Scientist: The target is (d)CMP kinase from Polaromonas sp., and the binder is a 65-residue minibinder. Where do they meet?

Target sequence: MSASSRIAVDGKVGSGKSTLSQELSCSLGVAVIHLDDFVASDLRAYIPNLNAAKLARAVARAANGWVLEGLCVLQALEAIEMEADALVYVKRMSQGCWSDEDELVPHVPLEEHLAELQARSEMFGESESLWLAEEIIRYHSAYRPHEKATIAYLR

Starting binder: MRRRRSRAERRREIFRLVVRGDPRRVYIDPNGNLVLETRDGSVFVFRLSIRELVELLRQILERRR

Co-folded model of the target and the binder:
Amino acid sequence: MSASSRIAVDGKVGSGKSTLSQELSCSLGVAVIHLDDFVASDLRAYIPNLNAAKLARAVARAANGWVLEGLCVLQALEAIEMEADALVYVKRMSQGCWSDEDELVPHVPLEEHLAELQARSEMFGESESLWLAEEIIRYHSAYRPHEKATIAYLR
Amino acid sequence: MRRRRSRAERRREIFRLVVRGDPRRVYIDPNGNLVLETRDGSVFVFRLSIRELVELLRQILERRR
């Protein structure tokens, strides 16, 4: 029996996903696939601008397995009709708490949370990347990567 | 003096609990420790190298297949 090692590494921007993914890749002897390399960089959407055909070819070339790291990785895998064997979710920690929890796992209904984020952004003139934050929040609500993870990696 | 097990014995036991033991929570902490909380409230901590993390993930994969 032979096994492929197909590992998804998920988490927020700046969480340390890339460093961990490289370490896993080296230890497993498989390719690292960086999802950002397959998304057009100057558009205001992430997964909708994924080059799924190019990603599928990169995955297919990695016959012994792969480490796929990025934002929204479960949604990207769904788009190419694949699943990872394991999911590692990387959490940025501050003072013993997951730094991004309040943003990503709201205590109110999703649409209310997003409306509050939009209103705050408009009121204070914050972040050009609101579209990305909204997409990432919607992804966490729909795909629950932080709950589905085989293991959480706290940084 | 307290009873001690080898590191390899401790690793095998904690890996078995992660893979087969239905733990309440499993994670790698910021210091690189595998932390396992069982449903009965016991907590196990094991310093985990990246190579050992890979081995743990492989065992999880084998269990699921």
């Amino acid at each position: 029996m032979s096994a492929s090692s197909r590992i998804a590494v998920d988490g927020k921007v700046g969480s340390g996903k890339s460093t961990l993914s490289q370490e896993l890749s080296c230890s497993l002897g498989v390719a690292v696939i960086h999802l950002d390399d397959f998304v057009a960089s100057d558009l205001r959407a992430y997964i909708p601008n994924l080059n799924a055909a190019k990603l599928a070819r990169a995955v297919a070339r990695a016959a012994n397995g792969w480490v796929l790291e990025g934002l929204c990785v479960l949604q990207a895998l769904e788009a190419i009709e694949m699943e990872a064997d394991a999911l590692v979710y990387v959490k940025r920690m501050s003072q013993g708490c997951w730094s991004d929890e309040d943003e990503l796992v709201p205590h109110v209904p999703l649409e209310e949370h997003l409306a509050e984020l939009q209103a705050r952004s408009e009121m204070f003139g914050e972040s050009e990347s609101l579209w990305l934050a909204e997409e990432i929040i919607r992804y966490h609500s729909a795909y629950r990567p932080h709950e589905k993870a085989t293991i959480a990696y706290l940084r | 003096m307290r009873r001690r097990r080898s590191r390899a014995e401790r690793r095998r036991e904690i890996f078995r609990l992660v893979v087969r033991g239905d733990p309440r929570r499993v994670y790698i902490d910021p210091n690189g420790n595998l932390v396992l909380e069982t449903r009965d409230g016991s907590v196990f901590v094991f310093r985990l190298s990246i190579r050992e993390l890979v081995e743990l993930l492989r065992q999880i994969l084998e269990r699921r297949r």

Colleague: The binder's first strand pairs with the target's C-terminal strand, while its second helix rests against a neighbouring target helix and loops. All structures and outcomes here are computed, not measured.

Scientist: Binder Arg51, in that second helix, grazes target Ser27. What does mutating arginine 51 to aspartate do?

Colleague: The design ranks better and becomes the current lead. Asp51 hydrogen-bonds to target Ser27, probably because its short side chain places an acceptor beside the hydroxyl.

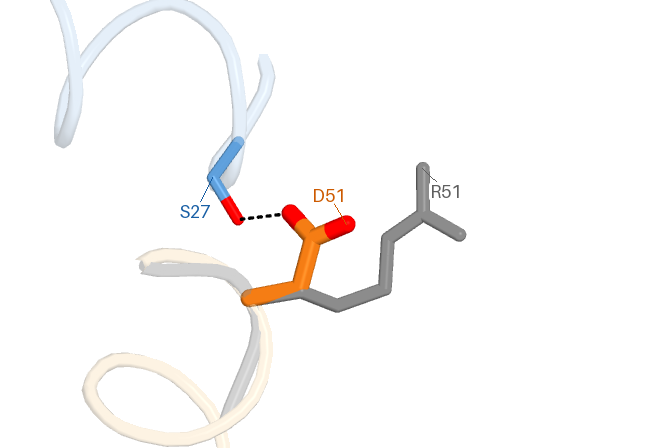
Arginine 51 to aspartate near target Ser27, with the old side chain gray, the new one orange and target residues blue. In every panel, a dashed line is a polar contact in that particular model; the discussion ignores those that don't recur across predictions.

Scientist: On the binder strand, Tyr27 lies against target Ala152 and Leu154. What about tyrosine 27 to serine?

Colleague: It scores below the current lead. Serine keeps both partners but probably covers them less fully. Elsewhere, binder Val26 trades its contact with target Ile151 for a backbone hydrogen bond to Ala152, and binder Arg58 and Leu61 reach target Leu28 and Ser5, respectively.

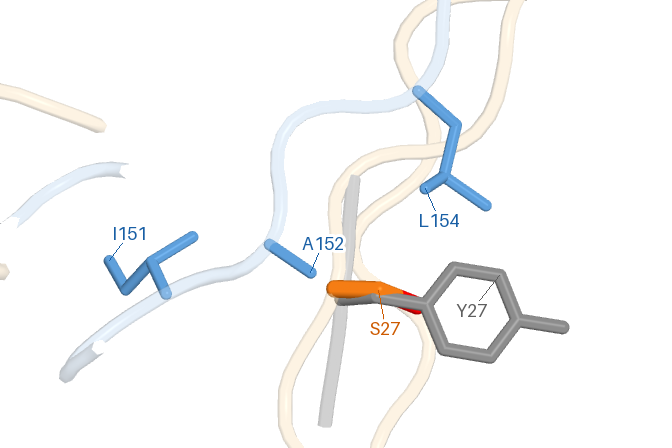
Tyrosine 27 to serine, with target Ile151, Ala152 and Leu154.

Scientist: And leucine 53 to asparagine? That helix residue meets target Ile151 and Tyr153.

Colleague: It ranks far worse, with no reliable binding pose. Burying a polar amide among hydrophobic side chains is probably costly.

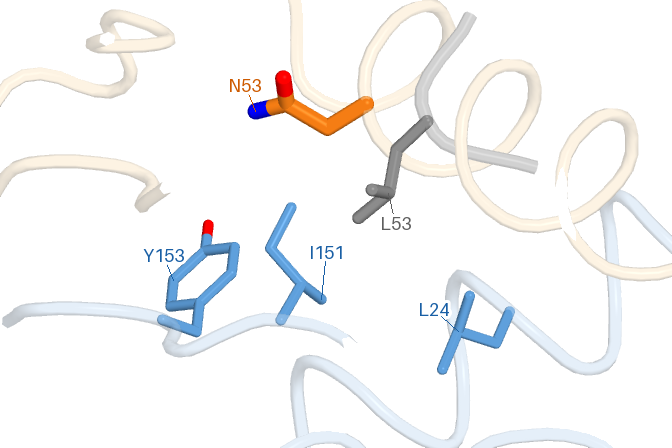
Leucine 53 to asparagine, with target Leu24, Ile151 and Tyr153.

Scientist: Suppose we combine isoleucine 28 to phenylalanine, proline 30 to serine and isoleucine 60 to tyrosine. Strand residue Ile28 touches target Ile151 and Tyr153, with backbone hydrogen bonds to Ala152 and Leu154. Loop residue Pro30 meets target Leu154 and Arg155, and helix residue Ile60 meets target Thr150.

Colleague: That scores far below the current lead and cannot be placed confidently. The rings may crowd the interface, but no single mutation can be blamed.

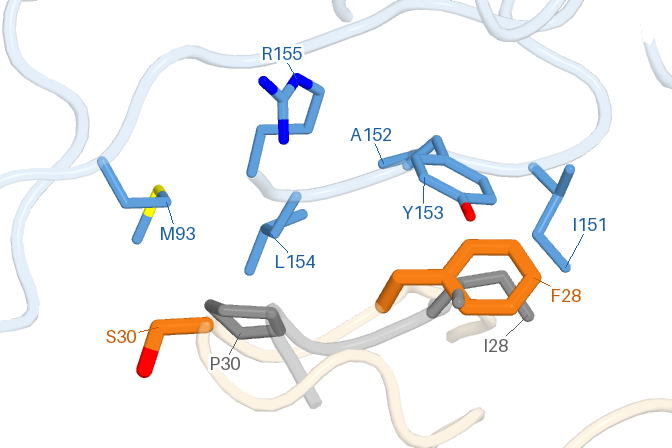
Isoleucine 28 to phenylalanine and proline 30 to serine, overlaid on the earlier pose, with target Met93 and Ile151 through Arg155.

Scientist: What if the ring over target Ala152 and Leu154 changes, tyrosine 27 to histidine?

Colleague: The design ranks far worse, and its pose is uncertain. A smaller, more polar ring may cover that nonpolar patch poorly.

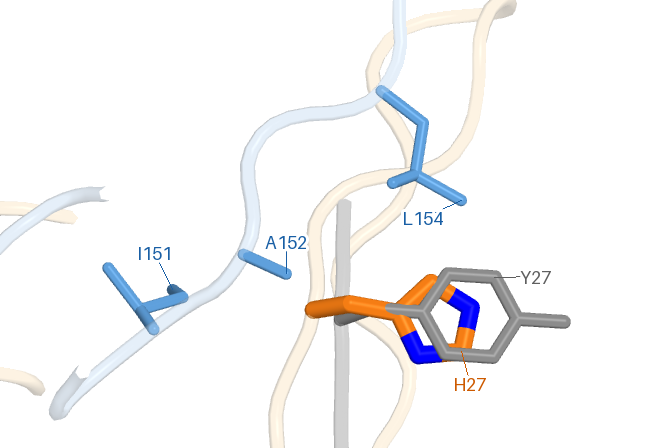
Tyrosine 27 to histidine, with target Ile151, Ala152 and Leu154.

Scientist: How does isoleucine 28 to leucine fare, against target Ile151 and Tyr153?

Colleague: It scores far below the current lead, without a dependable pose. Leucine is equally large but lacks beta-branching, the fork near the backbone that may steady this strand.

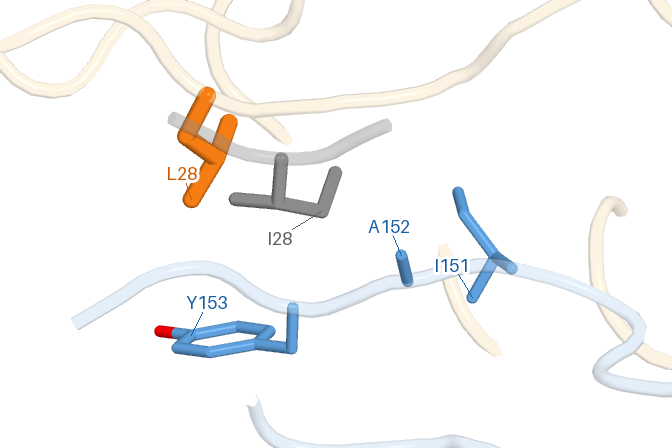
Isoleucine 28 to leucine, overlaid on the earlier pose, with target Ile151, Ala152 and Tyr153.

Scientist: In the binder helix, Leu57 touches target Thr150, Arg58 brushes target Leu28, and Glu62 has no lasting partner. What about leucine 57 to tyrosine, arginine 58 to methionine and glutamate 62 to serine?

Colleague: Together they rank far worse, and no convincing complex emerges. Tyrosine may be too bulky, though the effects can't be separated.

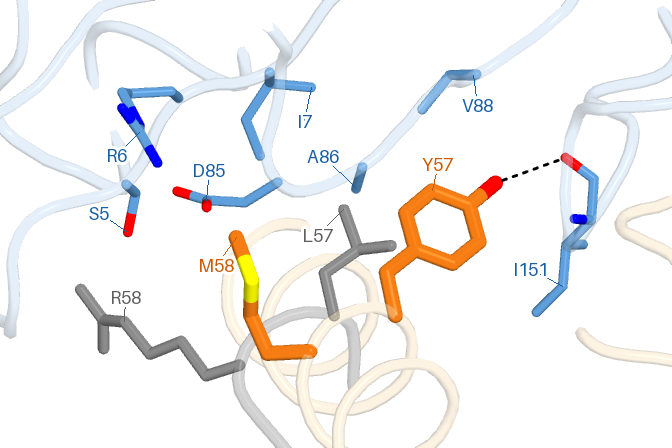
Leucine 57 to tyrosine and arginine 58 to methionine, with target residues including Ile7, Val88 and Ile151.

Scientist: Take leucine 53 to tryptophan, beside target Ile151 and Tyr153.

Colleague: It scores far below the current lead. Tryptophan keeps those partners and adds target Leu24 and Val88, but binder Val26 loses target Ile151. The large ring may disturb neighbouring packing.

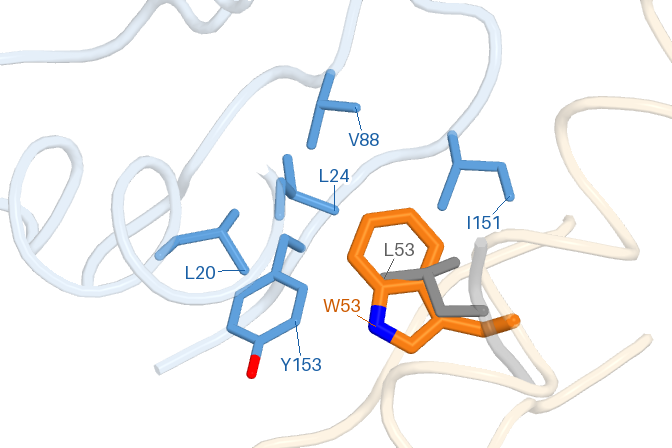
Leucine 53 to tryptophan, with target Leu20, Leu24, Val88, Ile151 and Tyr153.

Scientist: How about aspartate 29 to tyrosine, leucine 57 to phenylalanine and arginine 64 to lysine? Strand residue Asp29 skims target Leu154. In the helix, Leu57 contacts target Thr150, which Arg64 just reaches.

Colleague: This design ranks far worse and has no trustworthy placement. A ring at binder position 57 is again a suspect, but either other mutation could be responsible.

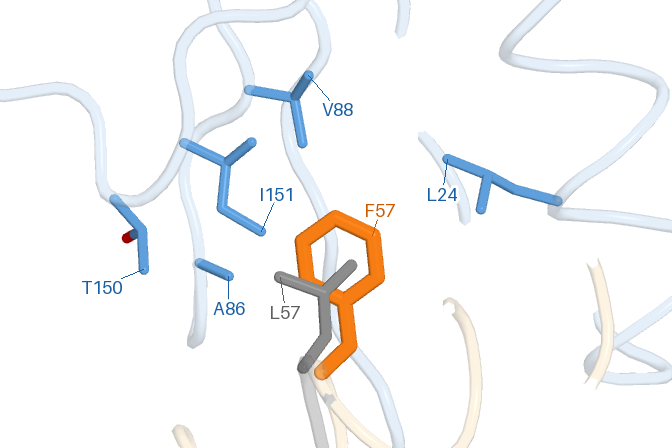
Leucine 57 to phenylalanine, with target Leu24, Ala86, Val88, Thr150 and Ile151.

Scientist: And tyrosine 27 to lysine, over target Ala152 and Leu154?

Colleague: That scores far below the current lead, leaving the pose unresolved. A flexible, charged chain is probably a poor substitute for a flat ring.

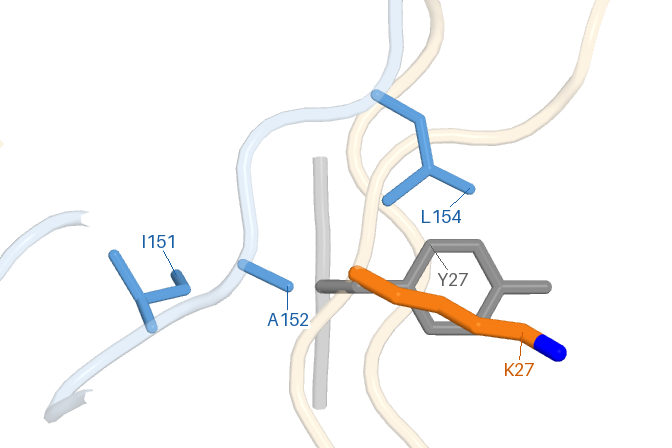
Tyrosine 27 to lysine, overlaid on the earlier pose, with target Ile151, Ala152 and Leu154.

Scientist: Val26 in the binder strand rests on target Ile151. What does valine 26 to isoleucine do?

Colleague: It ranks far worse. Isoleucine touches the same residue, so the contacts don't explain the drop.

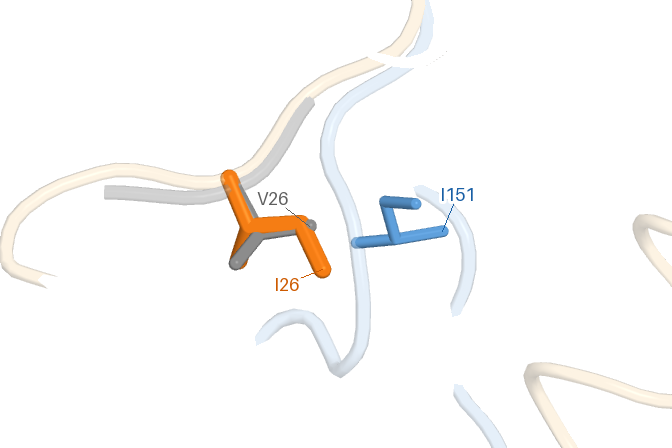
Valine 26 to isoleucine, with target Ile151.

Scientist: What about leucine 53 to isoleucine, at the contact with target Ile151 and Tyr153?

Colleague: The design scores far below the current lead. Isoleucine loses the first contact and only grazes the second. Alongside asparagine and tryptophan, this suggests the position needs leucine's shape as well as its hydrophobicity.

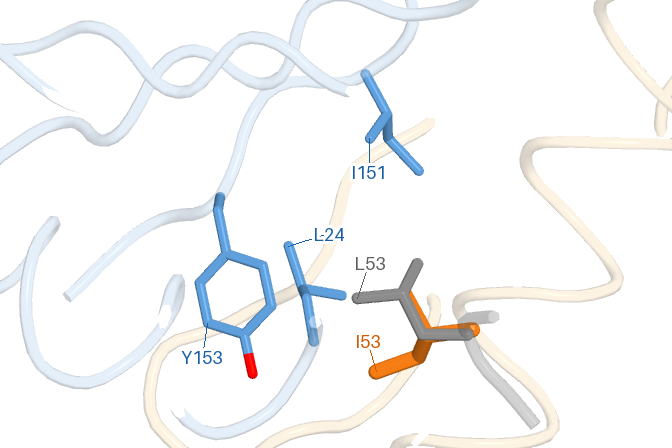
Leucine 53 to isoleucine, with target Leu24, Ile151 and Tyr153.

Scientist: Consider arginine 2 to isoleucine, isoleucine 28 to valine and valine 54 to alanine. Loop residue Arg2 has no stable contact, Ile28 meets target Ile151 and Tyr153, and helix residue Val54 meets target Leu28.

Colleague: This ranks better, so all three join Asp51 in the current lead. Ile2 has no stable contact either, and Ala54 retains target Leu28. Val28 gives up target Ile151 but keeps Tyr153 and both backbone bonds. Binder Leu56 now reaches target Ile151, and binder Leu57 reaches target Leu24 and Val88. Smaller side chains may let the helix settle closer, though no mutation is isolated.

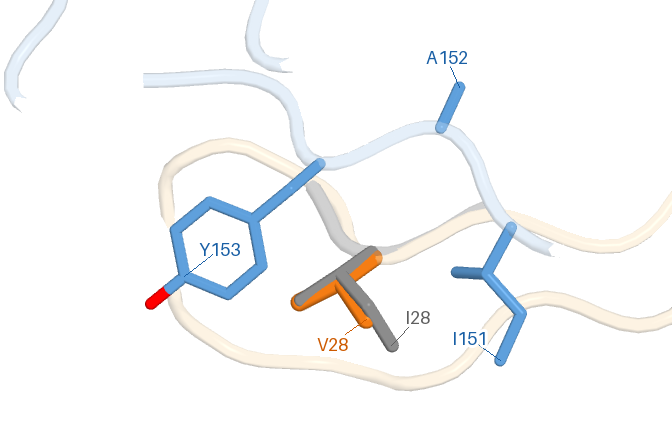
Isoleucine 28 to valine, with target Ile151, Ala152 and Tyr153.

Scientist: Binder Tyr27 still covers target Ala152 and Leu154. How does tyrosine 27 to serine fare in this background?

Colleague: It ranks far worse. Both contacts persist, and binder Leu57 gains target Ile151, but serine presumably cannot replace the ring's broad surface.

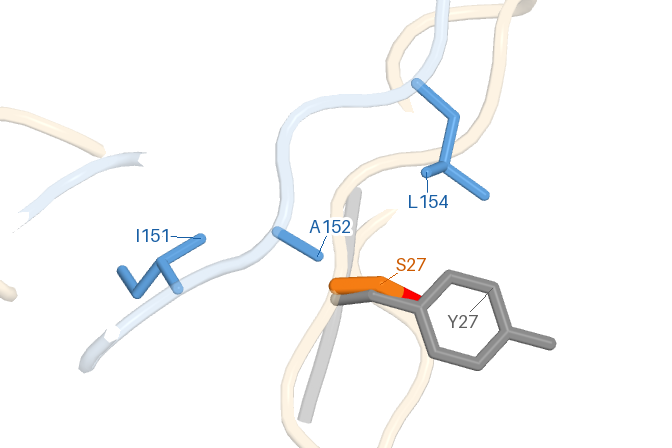
Tyrosine 27 to serine, with target Ile151, Ala152 and Leu154.

Scientist: What of tyrosine 27 to isoleucine, alanine 54 to aspartate and arginine 58 to isoleucine? Tyr27 has those same partners, Ala54 touches target Leu28, and Arg58 brushes target Ser2, Ser5 and Leu28.

Colleague: The combination scores far below the current lead, with no clear binding arrangement. Losing the ring or putting a charge against leucine could each contribute.

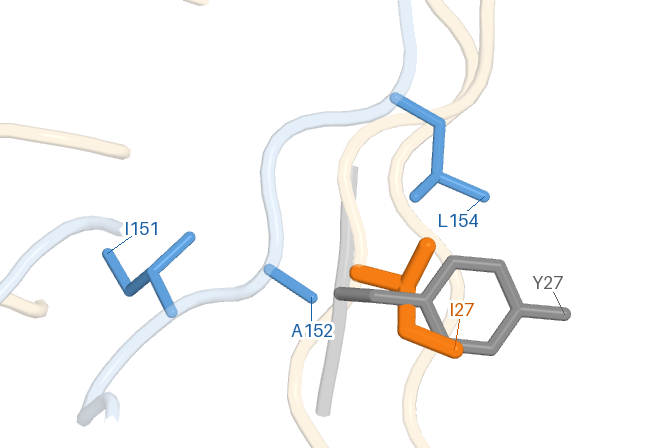
Tyrosine 27 to isoleucine, with target Ile151, Ala152 and Leu154.

Scientist: And asparagine 31 to aspartate, at a loop position with no persistent target contact?

Colleague: It ranks about level, so the current lead stays. Aspartate finds no partner either, which probably explains why.

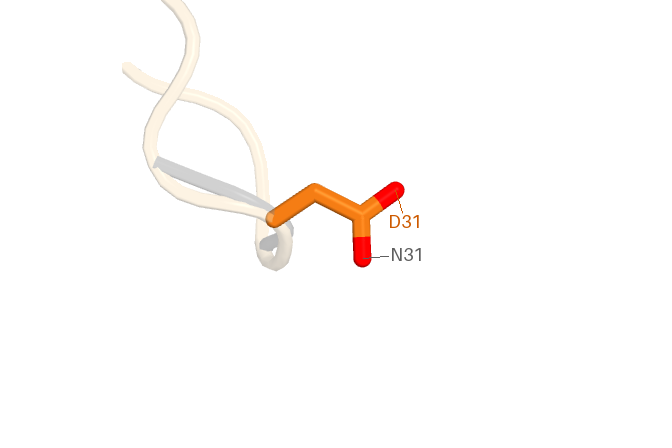
Asparagine 31 to aspartate, with no target residue close enough to draw.

Scientist: Leu61 in the binder helix touches target Ser5 and Asp85. What happens with leucine 61 to isoleucine?

Colleague: It scores above the current lead and is kept. Isoleucine holds both contacts and adds target Ile7 and Ala86, so its branching seems to suit that nonpolar patch.

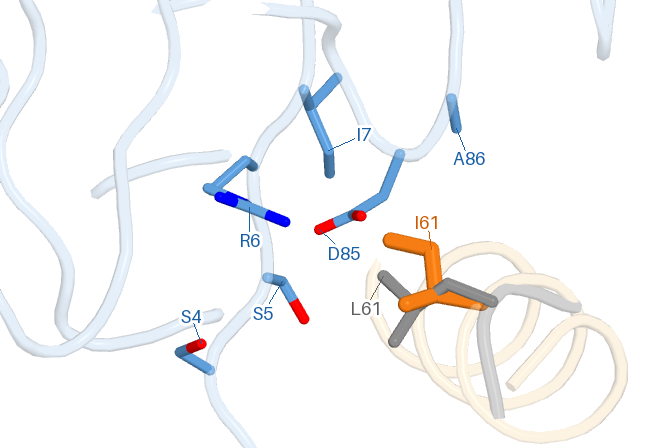
Leucine 61 to isoleucine, with target Ser4 through Ile7, Asp85 and Ala86.

Scientist: Which design is best overall?

Colleague: The one carrying Ile2, Val28, Asp51, Ala54 and Ile61. It ranks far better than the start, with a confidently predicted interface.

Its sequence: MIRRRSRAERRREIFRLVVRGDPRRVYVDPNGNLVLETRDGSVFVFRLSIDELAELLRQIIERRR

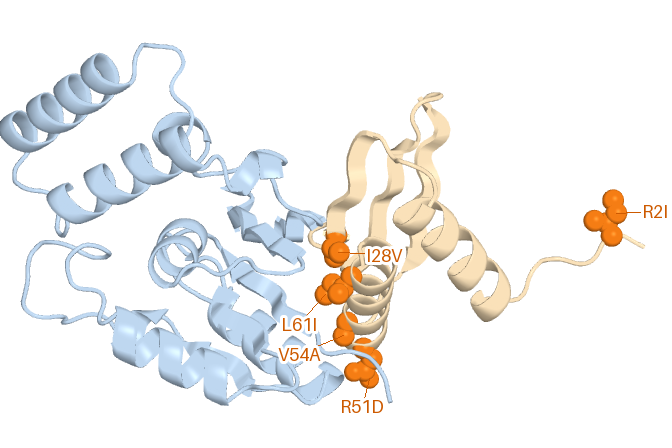
The final complex, with the target pale blue, the binder pale orange and side chains that differ from the start as orange spheres.

Scientist: So what does this target want from a binder?

Colleague: The predictions favor a strand that pairs with target Ala152 and Leu154 through a beta-branched residue at binder position 28, alongside Val26 and Tyr27. Binder Pro30 covers the end of the target strand, though it never changes alone.

On the binder helix, they favor aspartate at 51 to hydrogen-bond with target Ser27, leucine at 53 against target Leu24 and Tyr153, and isoleucine at 61 against target Ile7 and Ala86. A small residue at 54 and aliphatic ones at 56, 57 and 60 complete the binder's modelled hydrophobic face.

They argue against replacing binder Tyr27 with smaller or charged residues, enlarging Val26, putting leucine at 28, or changing the polarity, size or branching of Leu53. New aromatic rings at 28, 57 and 60 also look risky, although that evidence comes only from combined mutations.